# Designing a minibinder against RecX

The target is the regulatory protein RecX from Microbulbifer, a member of a bacterial family known for regulating the recombinase RecA. The site is a mostly helical surface, rich in arginine, with exposed leucines and aromatic side chains among the charges.

Target sequence: MPATTGTEAANSARALFDAALELLSRREHSRLEIRQKLSGRFPEADFDALFERLHQLNYQSDRRFAEVFTRSKIQRGYGPLRIRRELQQRGIHRDLIGDALEGVQVDWFALAAEQLQRRFHTPVSRALPREQQWKERARRQRFLANRGFSAEAIQWSLDAEGIDLGDSTR

Starting binder, 77 residues: QKSRLKAQIDIGFRQFLYALELSGFDLASSSSSSSEEEEYEEEEDDDDDYDFKAYIARAFKNPEIREFYERMMALVE

In silico complex, binder last:
């Protein structure tokens, strides 16, 4: 079947473009996110033409999405392993993920320690039975691992909890 | 159309805020810590709206930024 007529195709392309603009007006989106959200409404749409037009207008950029997404997740206390996985799920190319994570220049070890203190408030008490000390440490490790911090950052953060900054009675 | 123009203004405004943040302007001056929110369901629409809405809400705590946006939108009406 010859596709839609020229007028019908133009109307459909305009509707697709307007729908994409509404998504982008709320936040940055990856190309994959836009395709996934709009495919149900526009099952035969030419998304490649849409993305070319959005790119030419600078309304959409996977690179910018990765940068903005990464900074937003850092503000919420997520580590680099989780951020990388979530960007991959949103279709961001490996090179752009690397650029975003390197570009933020974040001290991931310090961030992990900050998150640990916010969730648990105090170090594992040495007054607890040894078995309970291990359980509490494991709970903290699991929390930071779920947040996407490396094993090295987790270990460092837990060891740093034993140091009371400014306390002369160490 | 008015709806399309609003969307285009919102896109440009959001990109302006991002550029401002990259230049060193502190949009998130609030000292309140991130709460211990549960994020188990965010792989759906929560990530789509939640993270970036909070970013804009922090920017609007600056009254000059909020007034600038409101003036731009008033011109669309």
């Amino acid at each position: 079947m010859p596709a839609t007529t020229g007028t019908e195709a133009a109307n459909s392309a305009r509707a697709l473009f307007d729908a994409a603009l509404e998504l982008l007006s709320r936040r940055e989106h990856s190309r994959l996110e836009i395709r996934q959200k709009l495919s149900g409404r526009f099952p035969e749409a030419d998304f490649d033409a849409l993305f070319e037009r959005l790119h030419q207008l600078n309304y959409q950029s996977d690179r910018r999405f990765a940068e903005v997404f990464t900074r937003s997740k850092i503000q919420r206390g997520y580590g680099p392993l989780r951020i990388r996985r979530e960007l991959q799920q949103r279709g961001i190319h490996r090179d752009l993920i690397g650029d975003a994570l390197e570009g933020v220049q974040v001290d991931w070890f310090a961030l992990a320690a900050e998150q640990l203190q916010r969730r648990f408030h105090t170090p594992v008490s040495r007054a607890l039975p040894r078995e309970q000390q291990w359980k509490e440490r494991a709970r903290r490790q699991r929390f930071l691992a779920n947040r996407g911090f490396s094993a090295e950052a987790i270990q460092w953060s837990l060891d740093a909890e034993g140091i009371d900054l400014g306390d002369s009675t160490r | 159309q008015k709806s399309r123009l609003k969307a285009q203004i919102d896109i440009g405004f959001r990109q302006f805020l991002y550029a401002l943040e990259l230049s060193g302007f502190d949009l998130a001056s609030s000292s309140s810590s991130s709460s211990e929110e549960e994020e188990y369901e965010e792989e759906e629409d929560d990530d789509d709206d939640y993270d970036f809405k909070a970013y804009i809400a922090r920017a609007f705590k600056n009254p000059e930024i909020r007034e600038f946006y409101e003036r731009m939108m008033a011109l669309v009406e």

All structures and binding effects described here come from calculation, not experiment.

At the start, binder helix 1 lays A7 and I11 against the target's L21, with I11 also reaching L24, S25 and Y59. Helix 2 presents acidic side chains to the target's R27, K37 and R76. Each variant is built from the best design so far, the working design, and compared with it.

1. Q8P/D49E makes predicted affinity much lower. Binder Q8 had hydrogen-bonded to and rested against target Y59, while D49 only grazed target R26 and R27. The variant has no reliable binding pose. Proline cannot replace that hydrogen bond and tends to disrupt helices, so it is the likelier culprit.

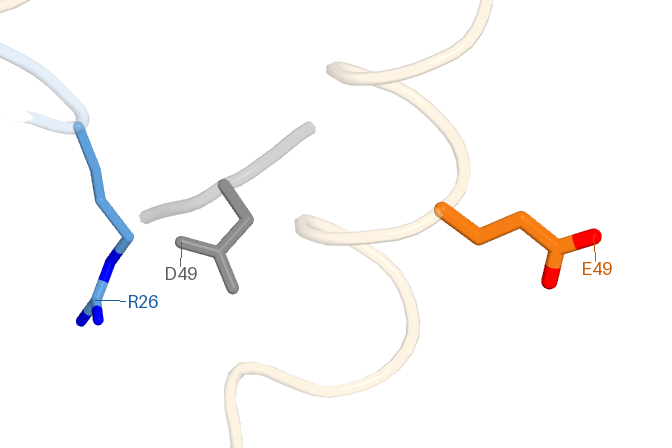
D49E near target R26, with the variant overlaid on the earlier pose, the old side chain gray, the new one orange and target residues blue. These views use one predicted model apiece and draw its polar contacts as dashes; only those that persist from model to model count as bonds in the text.

2. E39D/D47S/R58Q is predicted to be neutral. In the binder's loop, D39 forms salt bridges with target R119 and R139 that E39 lacked. Binder positions 47 and 58 give up marginal contacts. The pose shifts, separating binder Y18 from target R64 and binder F52 from target R27, so gains and losses may cancel. The starting design stays.

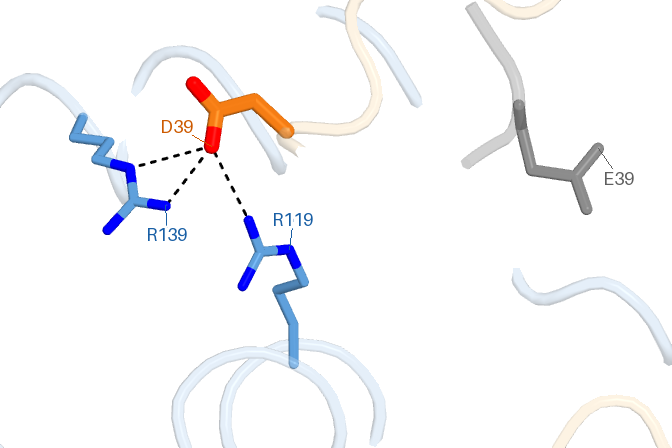
E39D beside target R119 and R139, with the old binder overlaid on the new pose.

3. Q15I/D48Q is favored by the calculation. On binder helix 1, position 15 trades a hydrogen bond to the backbone of target N58 for packing against R64, whose hydrocarbon stem suits isoleucine. On helix 2, Q48 still leans on target R27. It loses the aspartate's salt bridges to target R27 and K37, but also its repulsion from E33. Either substitution could be responsible, and both enter the working design.

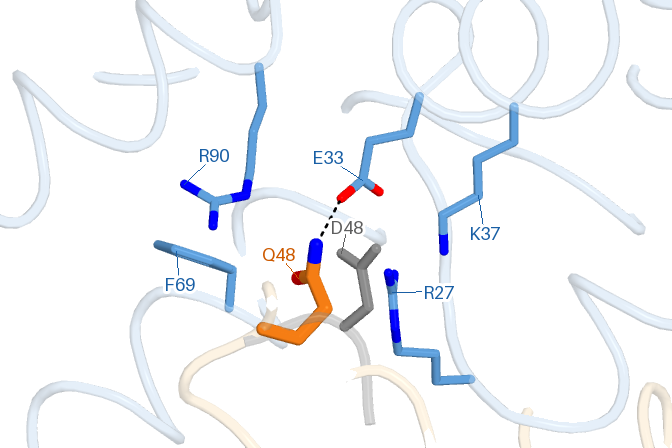
D48Q with target R27, E33, K37, F69 and R90.

4. Y18K/F52L is predicted to be strongly deleterious. Binder Y18 had covered target R64 and V68 and hydrogen-bonded to E67, while F52 lay against target R27. No dependable pose remains. Losing both rings probably removes broad packing surfaces, and lysine brings positive charge toward an arginine.

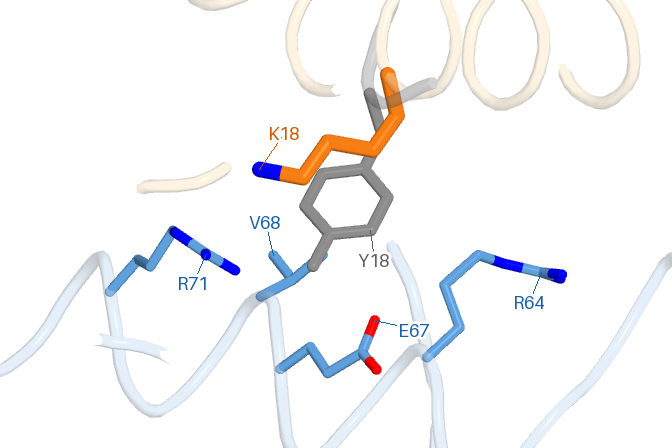
Y18K with target R64, E67, V68 and R71.

5. With Q8D/Y18I/Y50F, predicted affinity is much lower. Each original binder residue both packed and hydrogen-bonded: Q8 bonded to target Y59, Y18 to E67, and Y50 to the backbone of E28. Both tyrosine hydroxyls disappear, and aspartate puts a charge near target L21. The model finds no convincing pose, and the blame cannot be divided.

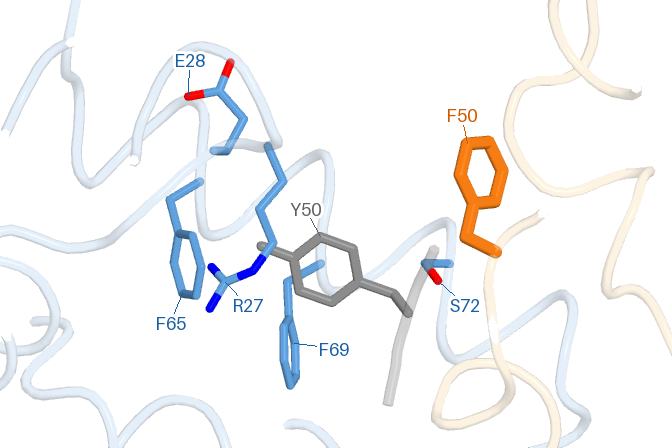
Y50F with target R27, E28, F65, F69 and S72, the variant overlaid on the earlier pose.

6. A28L/F52Y is predicted to be beneficial. Binder Y52 now lies against target R26 as well as R27, while the loop's L28 merely brushes target R71 and Q75. The pose shifts, bringing binder Q48 onto target F69 and binder D49 into a salt bridge with target R27. Tyrosine's polar-tipped ring plausibly suits the arginines, though its effect is not isolated. Both substitutions are kept.

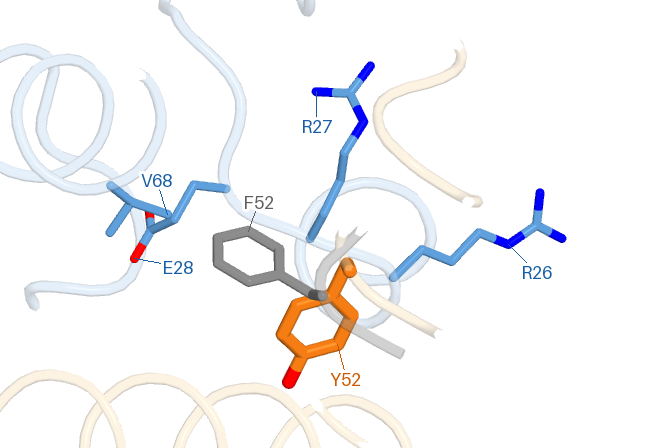
F52Y with target R26, R27, E28 and V68.

7. The calculation disfavors E38K/E44I. Binder position 38 loses a faint contact with target R76, position 44 gains one, and the pose moves. These contacts explain little. A less negative binder may simply be less attracted to this basic surface.

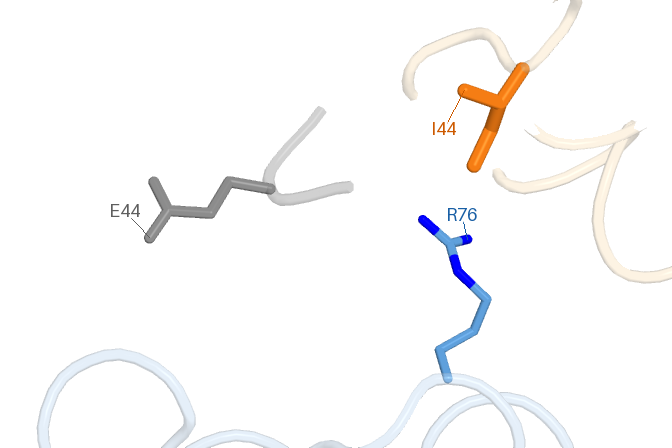
E44I near target R76, with the old binder overlaid on the new pose.

8. For I15M/D51L, predicted affinity is lower. Binder M15 leaves target R64 for N58 and Y59. Binder L51 still touches target R76 but cannot keep the aspartate's salt bridge to it or hydrogen bond to S72, a likely cost. Binder Y52 also trades target R26 for V68, and Q48 loses a hydrogen bond to target E33.

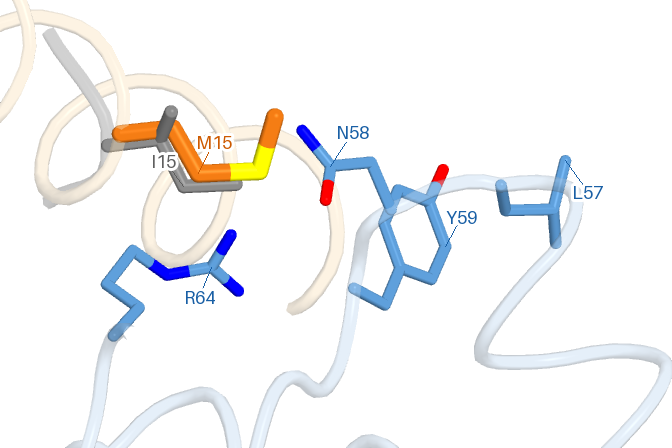
I15M with target L57, N58, Y59 and R64.

9. Y18D/L28V is strongly disfavored by the calculation. The binder's new D18 still touches target V68 and forms a salt bridge with R71, but it loses the tyrosine's contacts with R64 and E67 and sits near the target's negative E28. Binder V28 makes no lasting contact. The pose shifts, pulling binder Q48 off target R27, E33 and F69. A salt bridge appears to be a poor trade for this ring.

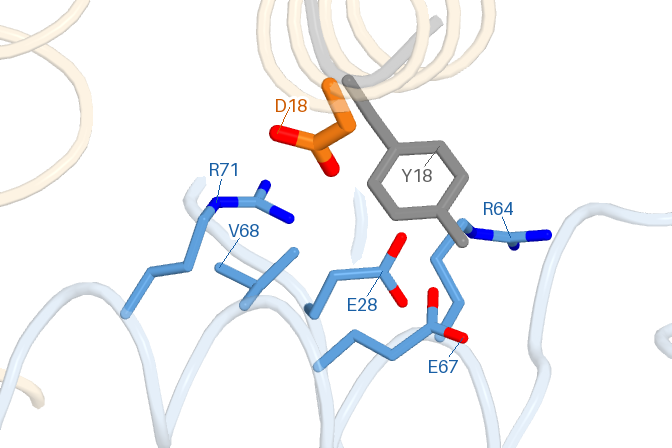
Y18D with target E28, R64, E67, V68 and R71.

10. Y18W/D46E is predicted to be deleterious. Binder W18 covers target R64, E67 and V68 and reaches R71, but lacks the hydrogen bond to E67. Binder position 46 loses both a salt bridge to target K73 and a repulsion from E86. In the shifted pose, binder Q48 leaves target R27 and E33. The result suggests that ring size alone is not enough at position 18, although D46E may contribute.

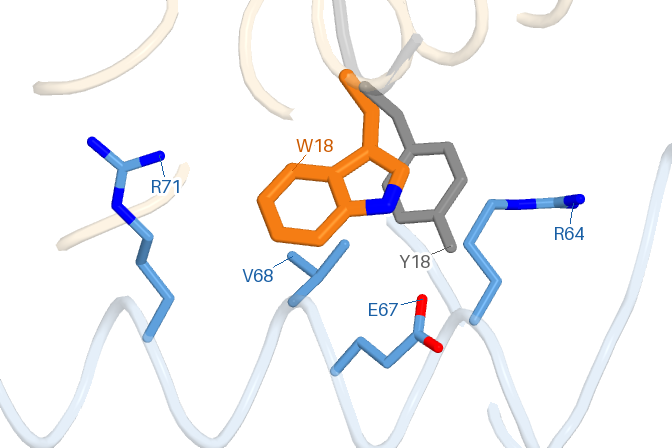
Y18W with target R64, E67, V68 and R71.

11. E36A/Y40R/D51E leaves predicted affinity about the same. Binder loop positions 36 and 40 make no persistent target contact before or after. Binder E51 preserves the bonds to target S72 and R76 and adds a salt bridge to K73, suggesting that either acid fits. Elsewhere, binder E41 pairs with target R82, while Q48 loses its bond to target E33. The working design is unchanged.

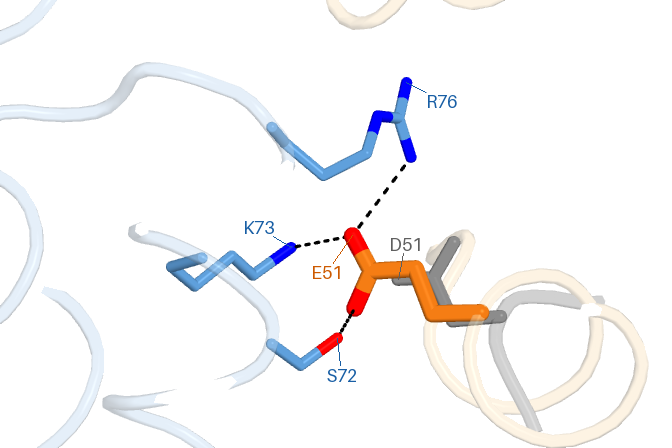
D51E with target S72, K73 and R76.

12. Predicted affinity is much lower for E21K/Y52W. Binder E21 had formed a salt bridge with target R71, and Y52 had rested on target R26 and R27. No reliable pose emerges. Lysine would turn attraction to R71 into repulsion, and tryptophan may fit the arginine pair less well.

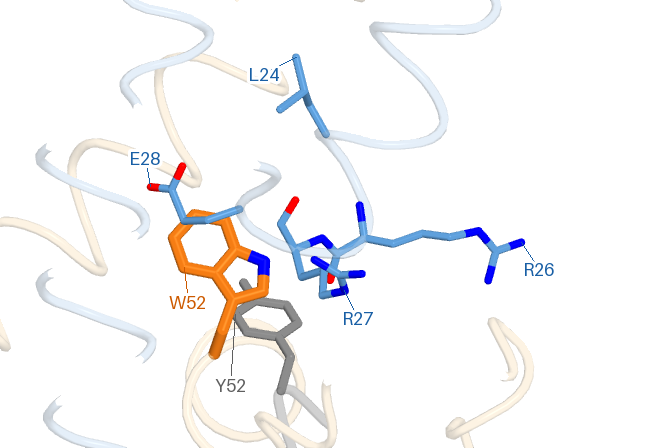
Y52W with target L24, R26, R27 and E28.

13. Q48L/D51V is disfavored by the calculation. Binder L48 keeps target R27 and F69 and adds F65, but cannot hydrogen-bond to E33. Binder V51 only rests against target S72, without the hydrogen bond or the salt bridge to R76. As with D51L, removing this acid accompanies a predicted loss, which suggests its polar contacts matter.

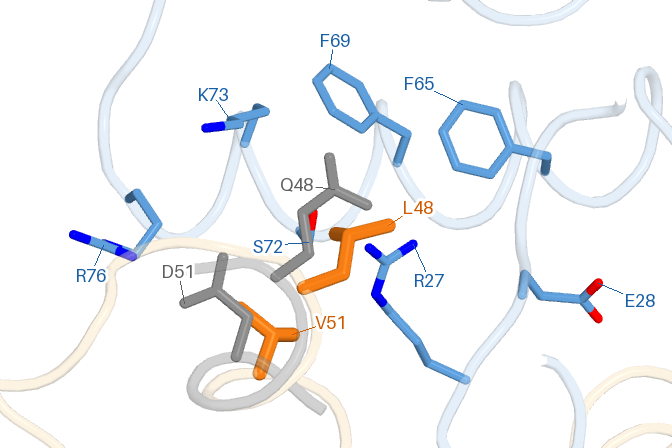
Q48L and D51V with target R27, E28, F65, F69, S72, K73 and R76.

14. With S33V/D45G/D49E, predicted affinity is higher. Binder E49 exchanges a salt bridge to target R27 for packing along R26 and R27, perhaps thanks to its extra methylene. Binder V33 just grazes target R118, and position 45 has no lasting contact either way. Binder Q48 loses its bond to target E33, so that bond seems dispensable. All three substitutions are carried forward. D49E's presence here also points to proline as the problem in variant 1.

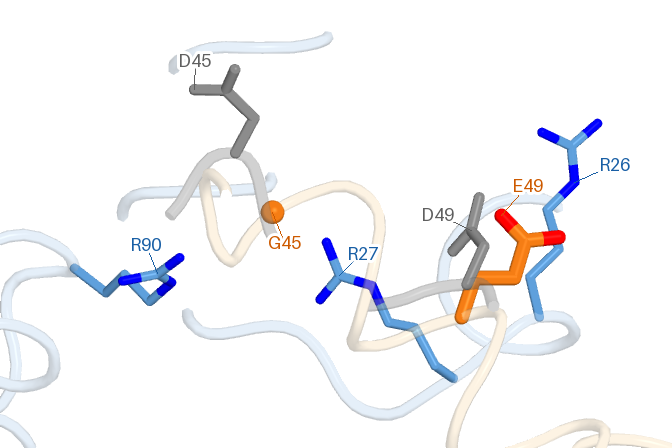
D49E and D45G with target R26, R27 and R90.

15. R4K/Y52W is predicted to be deleterious. Binder K4 keeps the salt bridge to target D18 and trades contact with target R14, including a repulsion, for L21. Binder W52 stays on target R27 but loses R26, a plausible cost. Because this variant still has a defined pose, E21K probably contributed to the larger drop in variant 12.

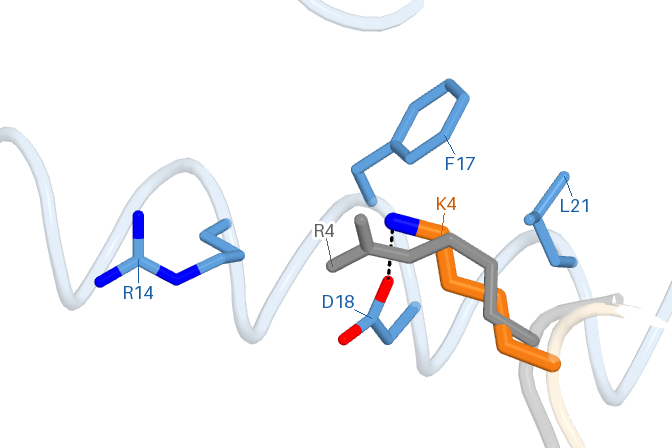
R4K with target R14, F17, D18 and L21.

The best design overall is variant 14, whose predicted affinity is much higher than the start's and whose interface is modelled with confidence. It carries Q15I/A28L/S33V/D45G/D48Q/D49E/F52Y.

Final sequence: QKSRLKAQIDIGFRIFLYALELSGFDLLSSSSVSSEEEEYEEEEGDDQEYDYKAYIARAFKNPEIREFYERMMALVE

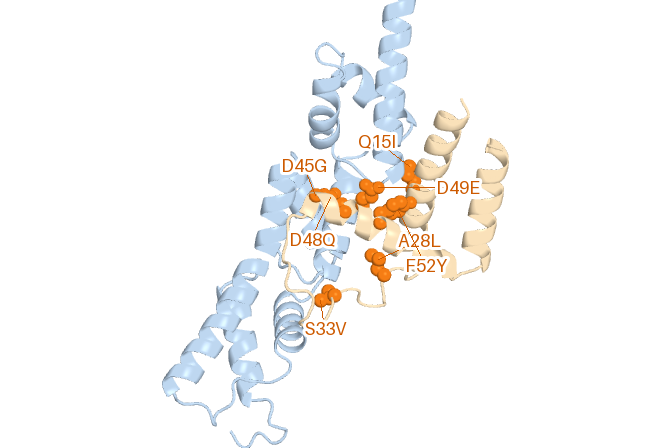
The final complex, with the target pale blue, the binder pale orange and side chains that differ from the start as orange spheres.

What does RecX want from a binder? On helix 1, the predictions favor nonpolar A7 and I11 over the target's L21 patch, Q8 bonded to target Y59, and I15 against target R64. Binder Y18 offers both a ring for target R64 and V68 and a hydroxyl for E67. Charged partners flank this core: binder R4 pairs with target D18, and binder R14 with target E28.

On helix 2, they favor Y52 and E49 along the target's R26 and R27, neutral Q48 against target R27 and F69, and an acid at position 51 for target S72 and R76.

They disfavor variants that replace binder Q8 or Y18, make position 51 hydrophobic, put leucine or tryptophan at 52, or turn glutamates into lysines near the target's arginines. Because substitutions always came in groups, these preferences are inferences. Together they suggest that this arginine-rich surface rewards close packing as well as opposite charge, and that an added salt bridge does not guarantee higher predicted affinity.